The target is a RelE/StbE family mRNA interferase toxin from a type II toxin-antitoxin system in the Parcubacteria group.

Target sequence: MMRIFEGPRFEKGLARIPRSVQAKLASLLEILRGDPFDVRLHTKPLEEPLRGFFSFRIARDWRVLFRFLDSQEILLLGVKHRKDIYR

Starting nanobody, numbered sequentially along its chain: QVQLQESGGGLVQAGGSLRLSCTTSGFTIDDDLLSWFRQAPGEEREFVGEIYVPRGSTRYADSVKGRFTISRDNAKNTFYLQMNSLKTEDTAVYYCARFSGPSWGLAARSAYDPWGQGTQVTVSS

Folding the sequences together gives this model.
Amino acid sequence: MMRIFEGPRFEKGLARIPRSVQAKLASLLEILRGDPFDVRLHTKPLEEPLRGFFSFRIARDWRVLFRFLDSQEILLLGVKHRKDIYR
Amino acid sequence: QVQLQESGGGLVQAGGSLRLSCTTSGFTIDDDLLSWFRQAPGEEREFVGEIYVPRGSTRYADSVKGRFTISRDNAKNTFYLQMNSLKTEDTAVYYCARFSGPSWGLAARSAYDPWGQGTQVTVSS
């Protein structure tokens, strides 16, 4: 089981997303605790310049940035709409 | 105003050690992801390592793993890069930076704000 820590930028981002997305995120965090590479998350490693970071999806339109602090701990770094990430 | 300032750079012989400091102002480091980068002439700025301050958790580039150690002193708003077993390949300007947010579609520099102004490390053979 992973321990999840929420960074302050993640907390600010979380407060600004729709409540329906927050509810989906809550269930995905339970999946993340069990297996960060569960297929339902669509976890992917990021390339340069963010090598060493990962993202997972909330539905089609939202992304969560995270990294591993160690083999058992995850830091959530941010959540944004897909349009805001790729533009 | 939030600022970072590196210090402790200089000339050192291969095999030697050097400790860099990054002092912060305008924020406390209690709750931050803080990083060291380096840039040799004509090269891209490369990641060296980072610390997540609340947990003391560190991560390093493969090229420095086992030789470099990051630590912090929260009371002094300072974090450090201890560089041991230095090689001529470690010659670069070293920068400290704070992770500022998820700007994943931009250059790595835009994911970090602020940056320090850099301190030169030169490793002679």

All the structures and binding outcomes here are computed predictions rather than measurements.

## Y52I and F99W

The binder's Y52, in CDR2, rests on target L69 and L75, while its F99, in CDR3, meets target F53, L65 and L77. Might a variant with Y52I and F99W bind more poorly?

Yes, poorer binding is expected, and no reliable pose emerges. Isoleucine may cover the leucines less well, or tryptophan may crowd its site. The starting sequence remains the working design.

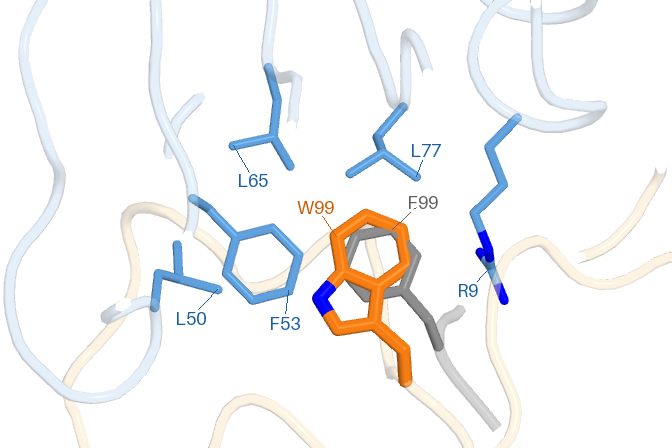
F99W near target F53, L65 and L77, with the old side chain gray, the new one orange and target residues blue. In every panel, a dashed line is a polar contact in that particular model; the text counts only contacts that most of the models share.

## R55Y

The binder's R55, in CDR2, lies against target F5 and forms a salt bridge with E73, close to the target's positive R3. Does the nanobody attach better after R55Y?

No, it is predicted to attach less well, and its placement is uncertain. Tyrosine removes the like charge near R3, but losing the salt bridge probably matters more.

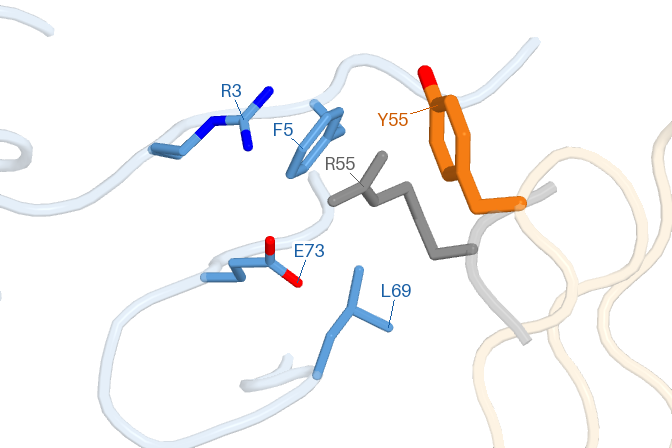
R55Y beside target R3, F5, L69 and E73.

## L33V and L106I

Binder L33, in CDR1, grazes target F53, R67 and L77, and binder L106, in CDR3, just reaches target P49. Do L33V and L106I raise affinity, lower it or leave it alone?

They lower predicted affinity, leaving no dependable pose. Such light contacts do not explain the loss.

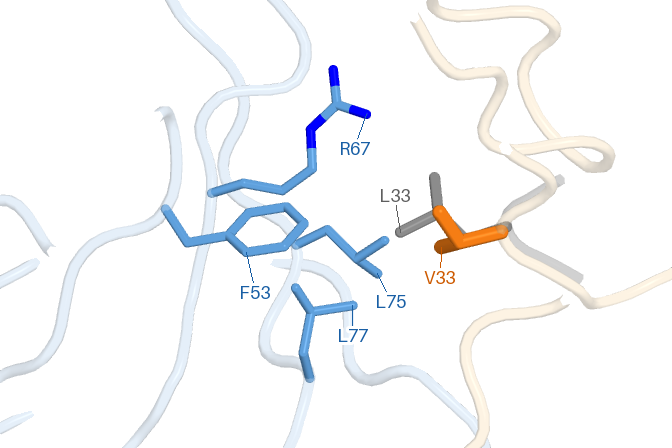
L33V near target F53, R67, L75 and L77.

## R59N and P102R

Binder R59, in CDR2, presses against another positive residue, target R67. Binder P102, in CDR3, touches target L65, G78 and K80, with a backbone hydrogen bond to K80. What should we expect from R59N with P102R?

Expect much stronger binding. N59 hydrogen-bonds to the backbone of target F68, and R102 keeps the bond to K80. Binder G101 adds its own backbone bond to K80, while binder W104 and A111 reach target G78 and L50, respectively. Relief of charge repulsion and a better-seated CDR3 could both contribute. Both mutations enter the working design.

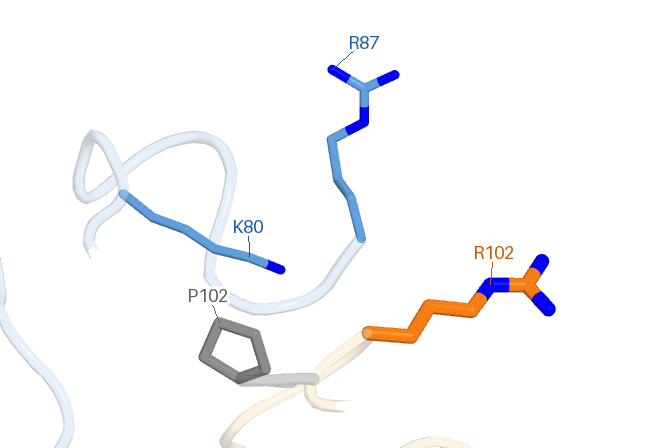
P102R near target K80 and R87, with the old binder laid onto the new pose.

## D31L and R55E

Binder D31, in CDR1, touches target P8. Binder R55 now rests on target F5 and L69 and still pairs with E73. Might D31L with R55E weaken binding?

Yes, far poorer binding is predicted, with no clear pose. Glutamate at 55 would probably repel E73, although D31L may share the blame.

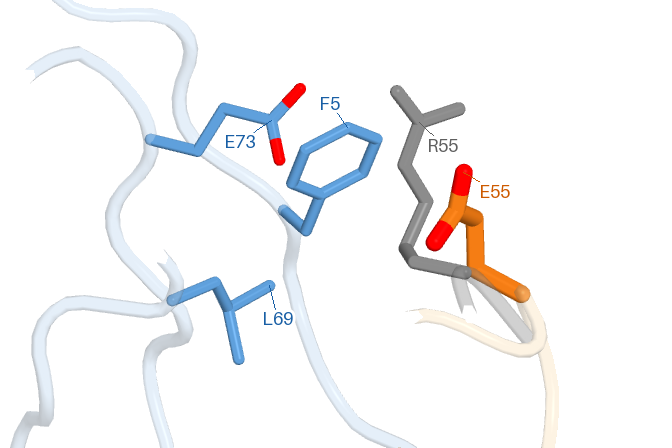
R55E beside target F5, L69 and E73.

## W104V

The binder's W104, in CDR3, nestles among target L50, R63, V64, L65, G78, V79, K80 and I85, and its backbone hydrogen-bonds to that of I85. Does W104V help the nanobody attach?

No, predicted attachment is far weaker, and the variant cannot be placed reliably. Valine is hydrophobic too, but probably much too small to fill the space around the indole ring.

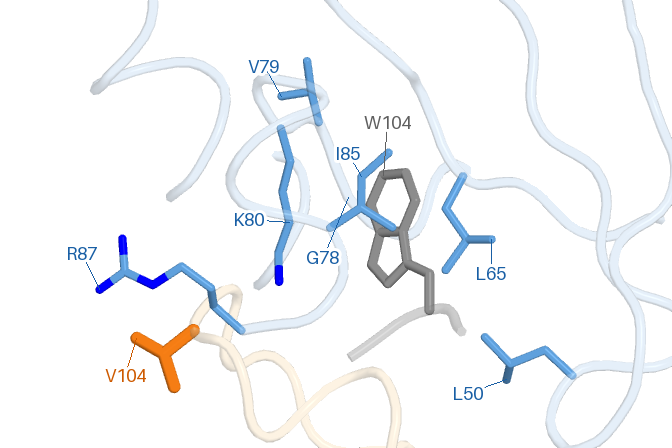
W104V near target L50, L65, K80 and I85, with the variant laid onto the earlier design's pose.

## D32E

Binder D32, in CDR1, has no lasting contact with the target. Is D32E affinity-enhancing, affinity-reducing or neutral?

It is predicted to enhance affinity. E32 forms a salt bridge with target R9, and binder S103 gains a hydrogen bond to the backbone of target I85. The extra methylene probably brings the same negative charge within reach of R9. D32E joins the working design.

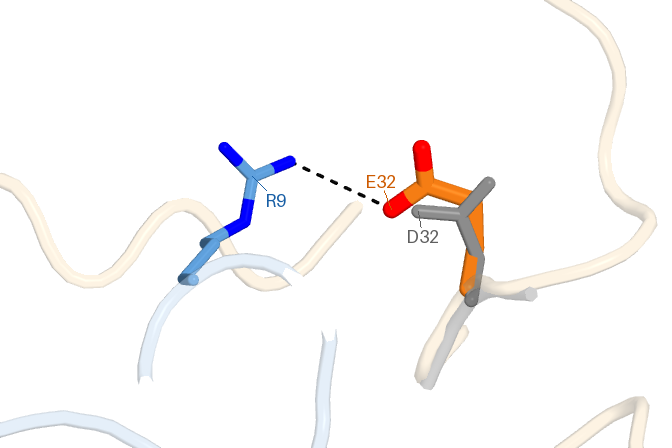
D32E beside target R9.

## Y52V and W104A

Binder Y52 covers target L69 and L75, and binder W104 occupies the pocket around target L65 and I85. What would Y52V with W104A do?

Expect much weaker binding. There is no trustworthy pose to inspect, but replacing both rings with small side chains probably strips away much of the buried surface.

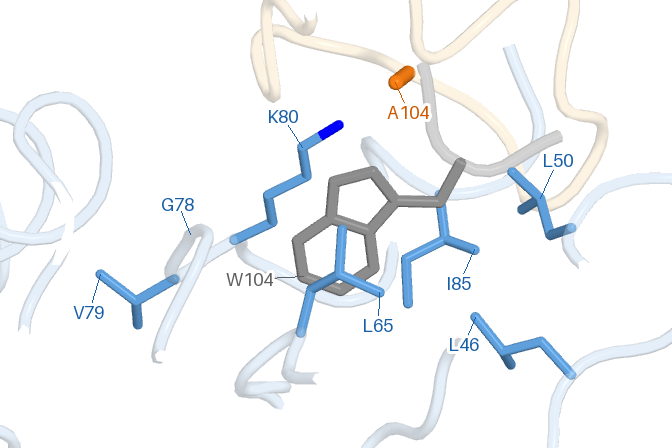
W104A among target L50, L65, V79 and I85.

## S100R

Binder S100, in CDR3, hydrogen-bonds through its backbone to target R9. Might the S100R variant bind more poorly?

Yes, poorer binding is expected. R100 lies against R9, and repulsion between the two positive charges probably outweighs the added contact.

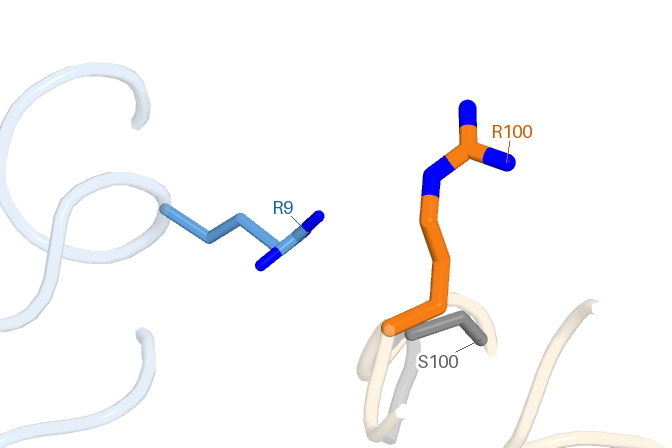
S100R beside target R9.

## N59R and S103G

Binder N59 now only brushes target R67, F68 and L69. Binder S103 bonds to the backbone of target I85 and touches Y86. Does the nanobody attach better with N59R and S103G?

No, it is predicted to attach less well. R59 again presses on the like-charged R67, while G103 only skims target L50, K80 and I85. Renewed repulsion, loss of the serine hydroxyl or both could be responsible.

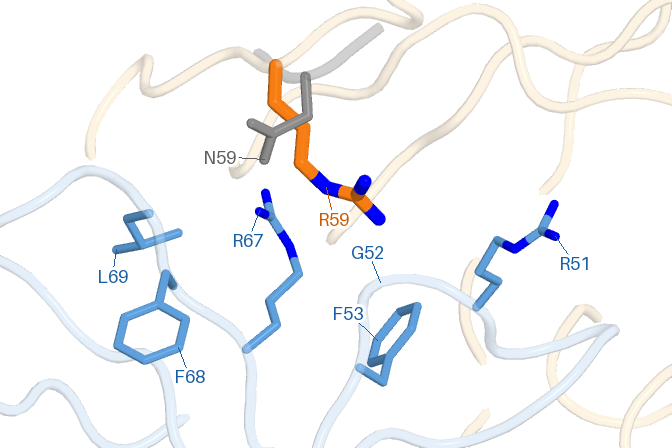
N59R near target R67, F68 and L69.

## L33E and Y112V

Binder L33 now sits against target F53 and L77, and binder Y112, in CDR3, against target L50. Do L33E and Y112V raise, lower or preserve affinity?

They lower predicted affinity sharply. E33 forms a salt bridge with target R67 and touches L75 and L77, but V112 makes no steady contact. Despite some gains elsewhere, binder S103, A108 and A111 lose their contacts with target I85, P49 and L50, respectively. A charge among leucines and a missing ring may cost more than the bridge returns.

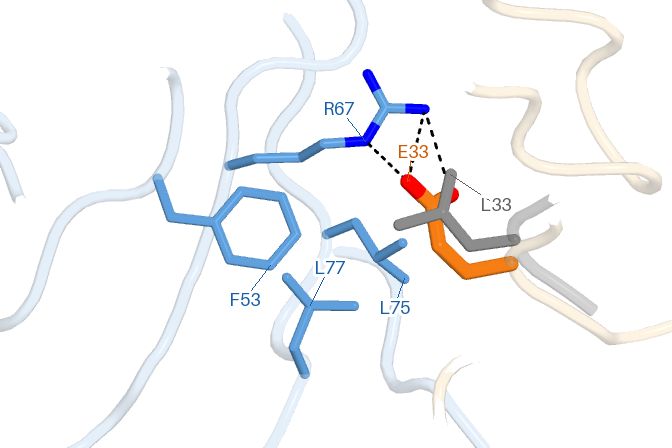
L33E among target F53, R67, L75 and L77.

## E50F and W104G

Binder E50, in CDR2, forms a salt bridge with target R67, while binder W104 fills the pocket by target L65 and I85. What should we expect from E50F with W104G?

Expect far weaker binding, with no settled pose. Phenylalanine cannot make the salt bridge, and glycine has no side chain for the pocket. Since losing W104 alone is already so costly, this says little about E50.

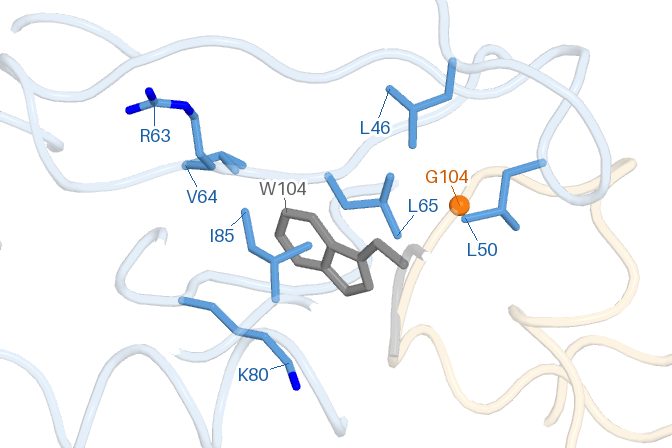
W104G near target R63, V64, L65 and I85, with the variant laid onto the earlier design's pose.

## N59R and L106P

Binder N59 lightly touches target R67, F68 and L69, and binder L106 skims target E48, P49 and Y86. Might N59R with L106P weaken binding?

No, predicted binding is similar, so the working design stays. R59 returns to the positive R67, while P106 settles against Y86. A penalty at one site may offset a gain at the other.

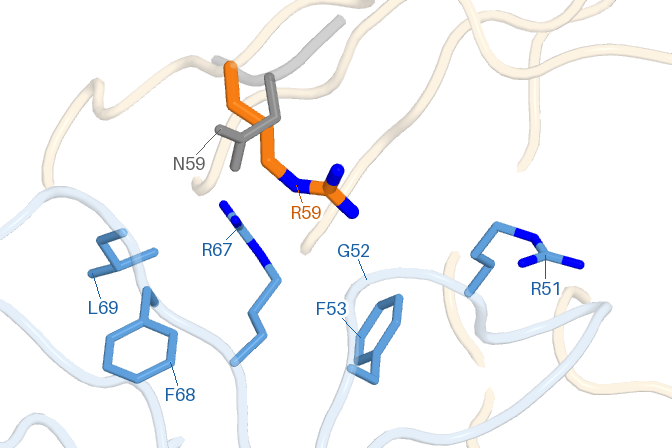
N59R beside target F53, R67, F68 and L69.

## L106P and A108G

Binder L106 makes only glancing contact with target E48, P49 and Y86, and nearby binder A108 rests on P49. Does the nanobody attach better after L106P and A108G?

Yes, better attachment is predicted. P106 lies against Y86, while G108 only grazes P49. Binder N59 and F99 gain contacts with target R67 and R9, respectively. Proline often sits well on an aromatic ring, and glycine may let the loop adjust, but neither is tested alone. Both join the working design.

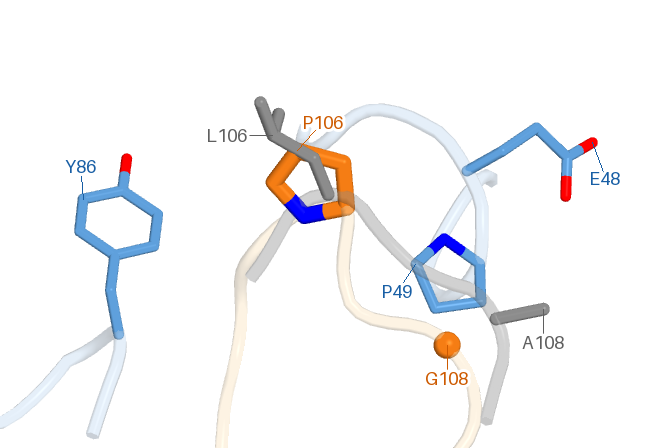
L106P and A108G near target E48, P49 and Y86.

## Y52I and Y112L

Binder Y52 covers target L69 and L75, and binder Y112 meets target L50. Is Y52I with Y112L affinity-enhancing, affinity-reducing or neutral?

It is predicted to reduce affinity greatly, and no convincing pose appears. These target leucines may suit broad rings better than branched side chains, though the two mutations' effects cannot be separated.

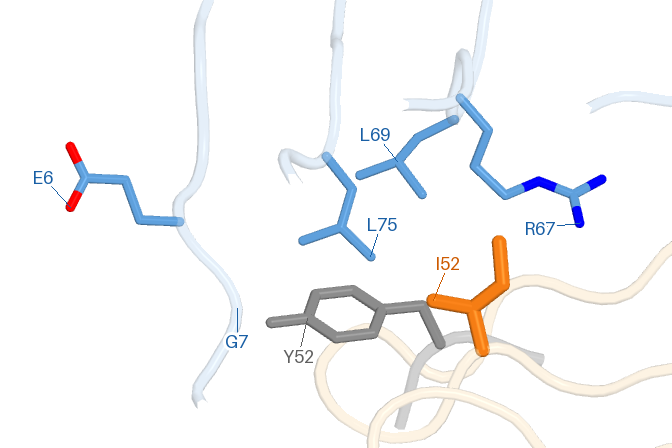
Y52I near target R67, L69 and L75.

## S100A

Binder S100 holds target R9 through a backbone hydrogen bond. What would S100A do?

Expect roughly unchanged binding. A100 keeps that bond, which suggests the hydroxyl is dispensable. Binder N59 loses its packing against target R67, and binder G101 its bond to target K80, at no evident cost. The working design keeps serine.

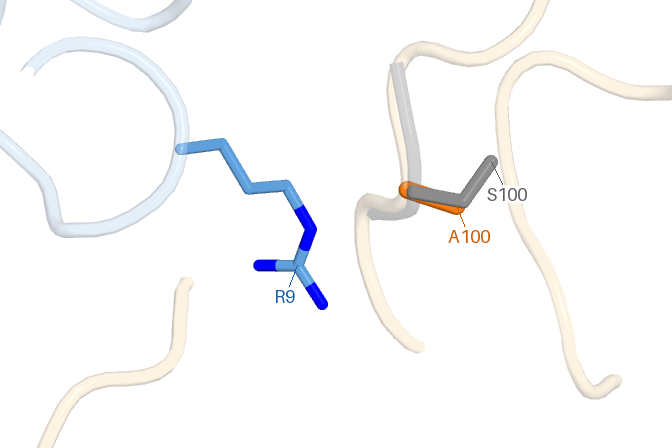
S100A beside target R9.

## E32D and S103W

Binder E32 pairs with target R9, while binder S103 bonds to the backbone of target I85 and touches Y86. Might the variant with E32D and S103W bind more poorly?

Yes, much poorer binding is expected, and the pose is uncertain. Aspartate probably falls short of R9, and tryptophan may be too bulky for serine's place.

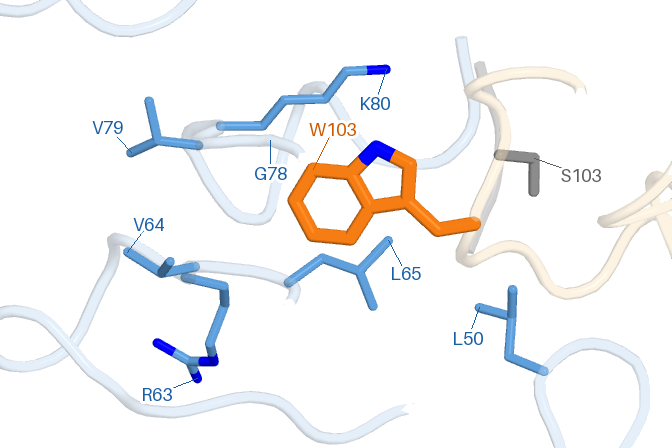
S103W near target L50, R63, L65 and K80.

## Y112H

Binder Y112 leans on target L50. Does Y112H improve attachment?

No, the variant is predicted to attach less well. H112 only brushes target P49 and L50, and binder P106 loses its contact with target Y86. The smaller, more polar ring probably covers this hydrophobic spot poorly and may give the loop less support.

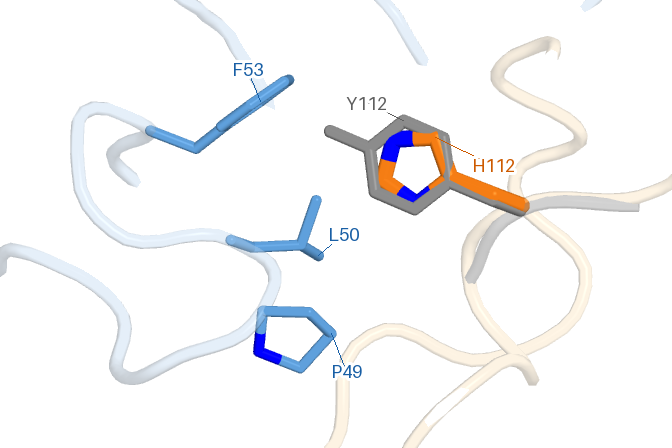
Y112H near target P49, L50 and F53.

## E32D and S100N

Binder E32 and S100 both engage target R9, by a salt bridge and a backbone hydrogen bond respectively. Do E32D and S100N raise affinity, lower it or leave it alone?

Predicted affinity falls steeply. N100 keeps the backbone bond, but D32 has no stable contact, and binder N59 and F99 no longer rest on target R67 and R9. The lost salt bridge is a likely cause, though asparagine may add to the cost.

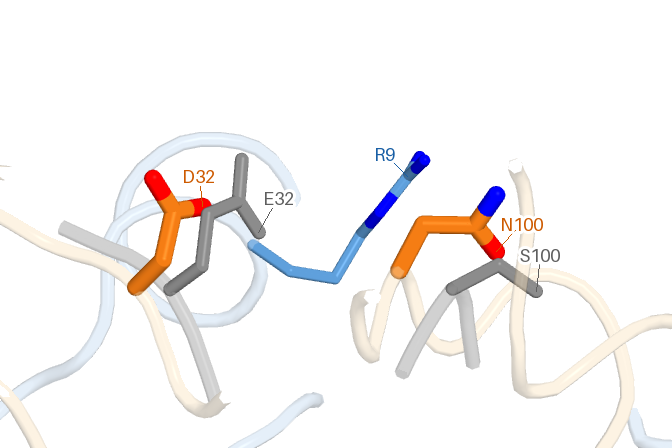
S100N and E32D beside target R9.

## What this target wants

The best design carries D32E, R59N, P102R, L106P and A108G. It is predicted to bind far better than the start, with a confidently modelled interface.

Final sequence: QVQLQESGGGLVQAGGSLRLSCTTSGFTIDDELLSWFRQAPGEEREFVGEIYVPRGSTNYADSVKGRFTISRDNAKNTFYLQMNSLKTEDTAVYYCARFSGRSWGPAGRSAYDPWGQGTQVTVSS

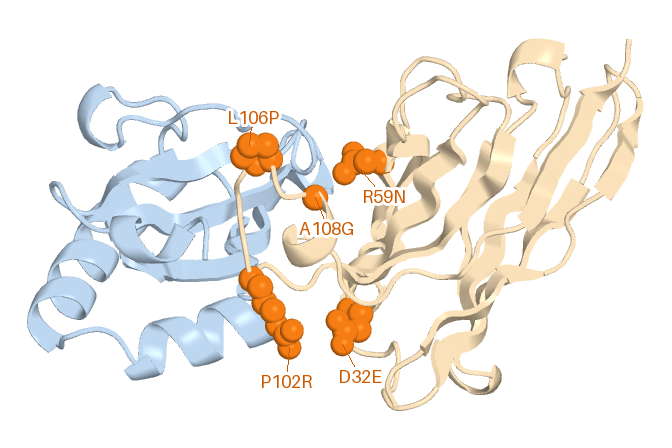
The final complex, with the target pale blue, the binder pale orange and side chains that differ from the start as orange spheres.

Above all, the predictions favor tryptophan at binder position 104, in the pocket around target L65 and I85. Every variant with a smaller residue there fares far worse. They also favor binder Y112 against target L50. Paired mutations give less direct support for keeping binder Y52 on target L69 and L75, and binder L33 and F99 on the hydrophobic patch at target F53 and L77.

Charged side chains seem to need both the right sign and enough reach. The favored design pairs binder E32 with target R9, binder R55 with target E73, and binder E50 with target R67, leaving binder position 59 neutral. In CDR3, it keeps backbone bonds to target R9 and K80, a small residue at 100, serine at 103 for the backbone of target I85, and P106 against target Y86, accompanied by G108.

The predictions argue against shrinking the aromatic anchors, shortening the acid at 32, removing the positive charge at 55, or placing arginine at 59 or 100, where it faces an arginine of the target.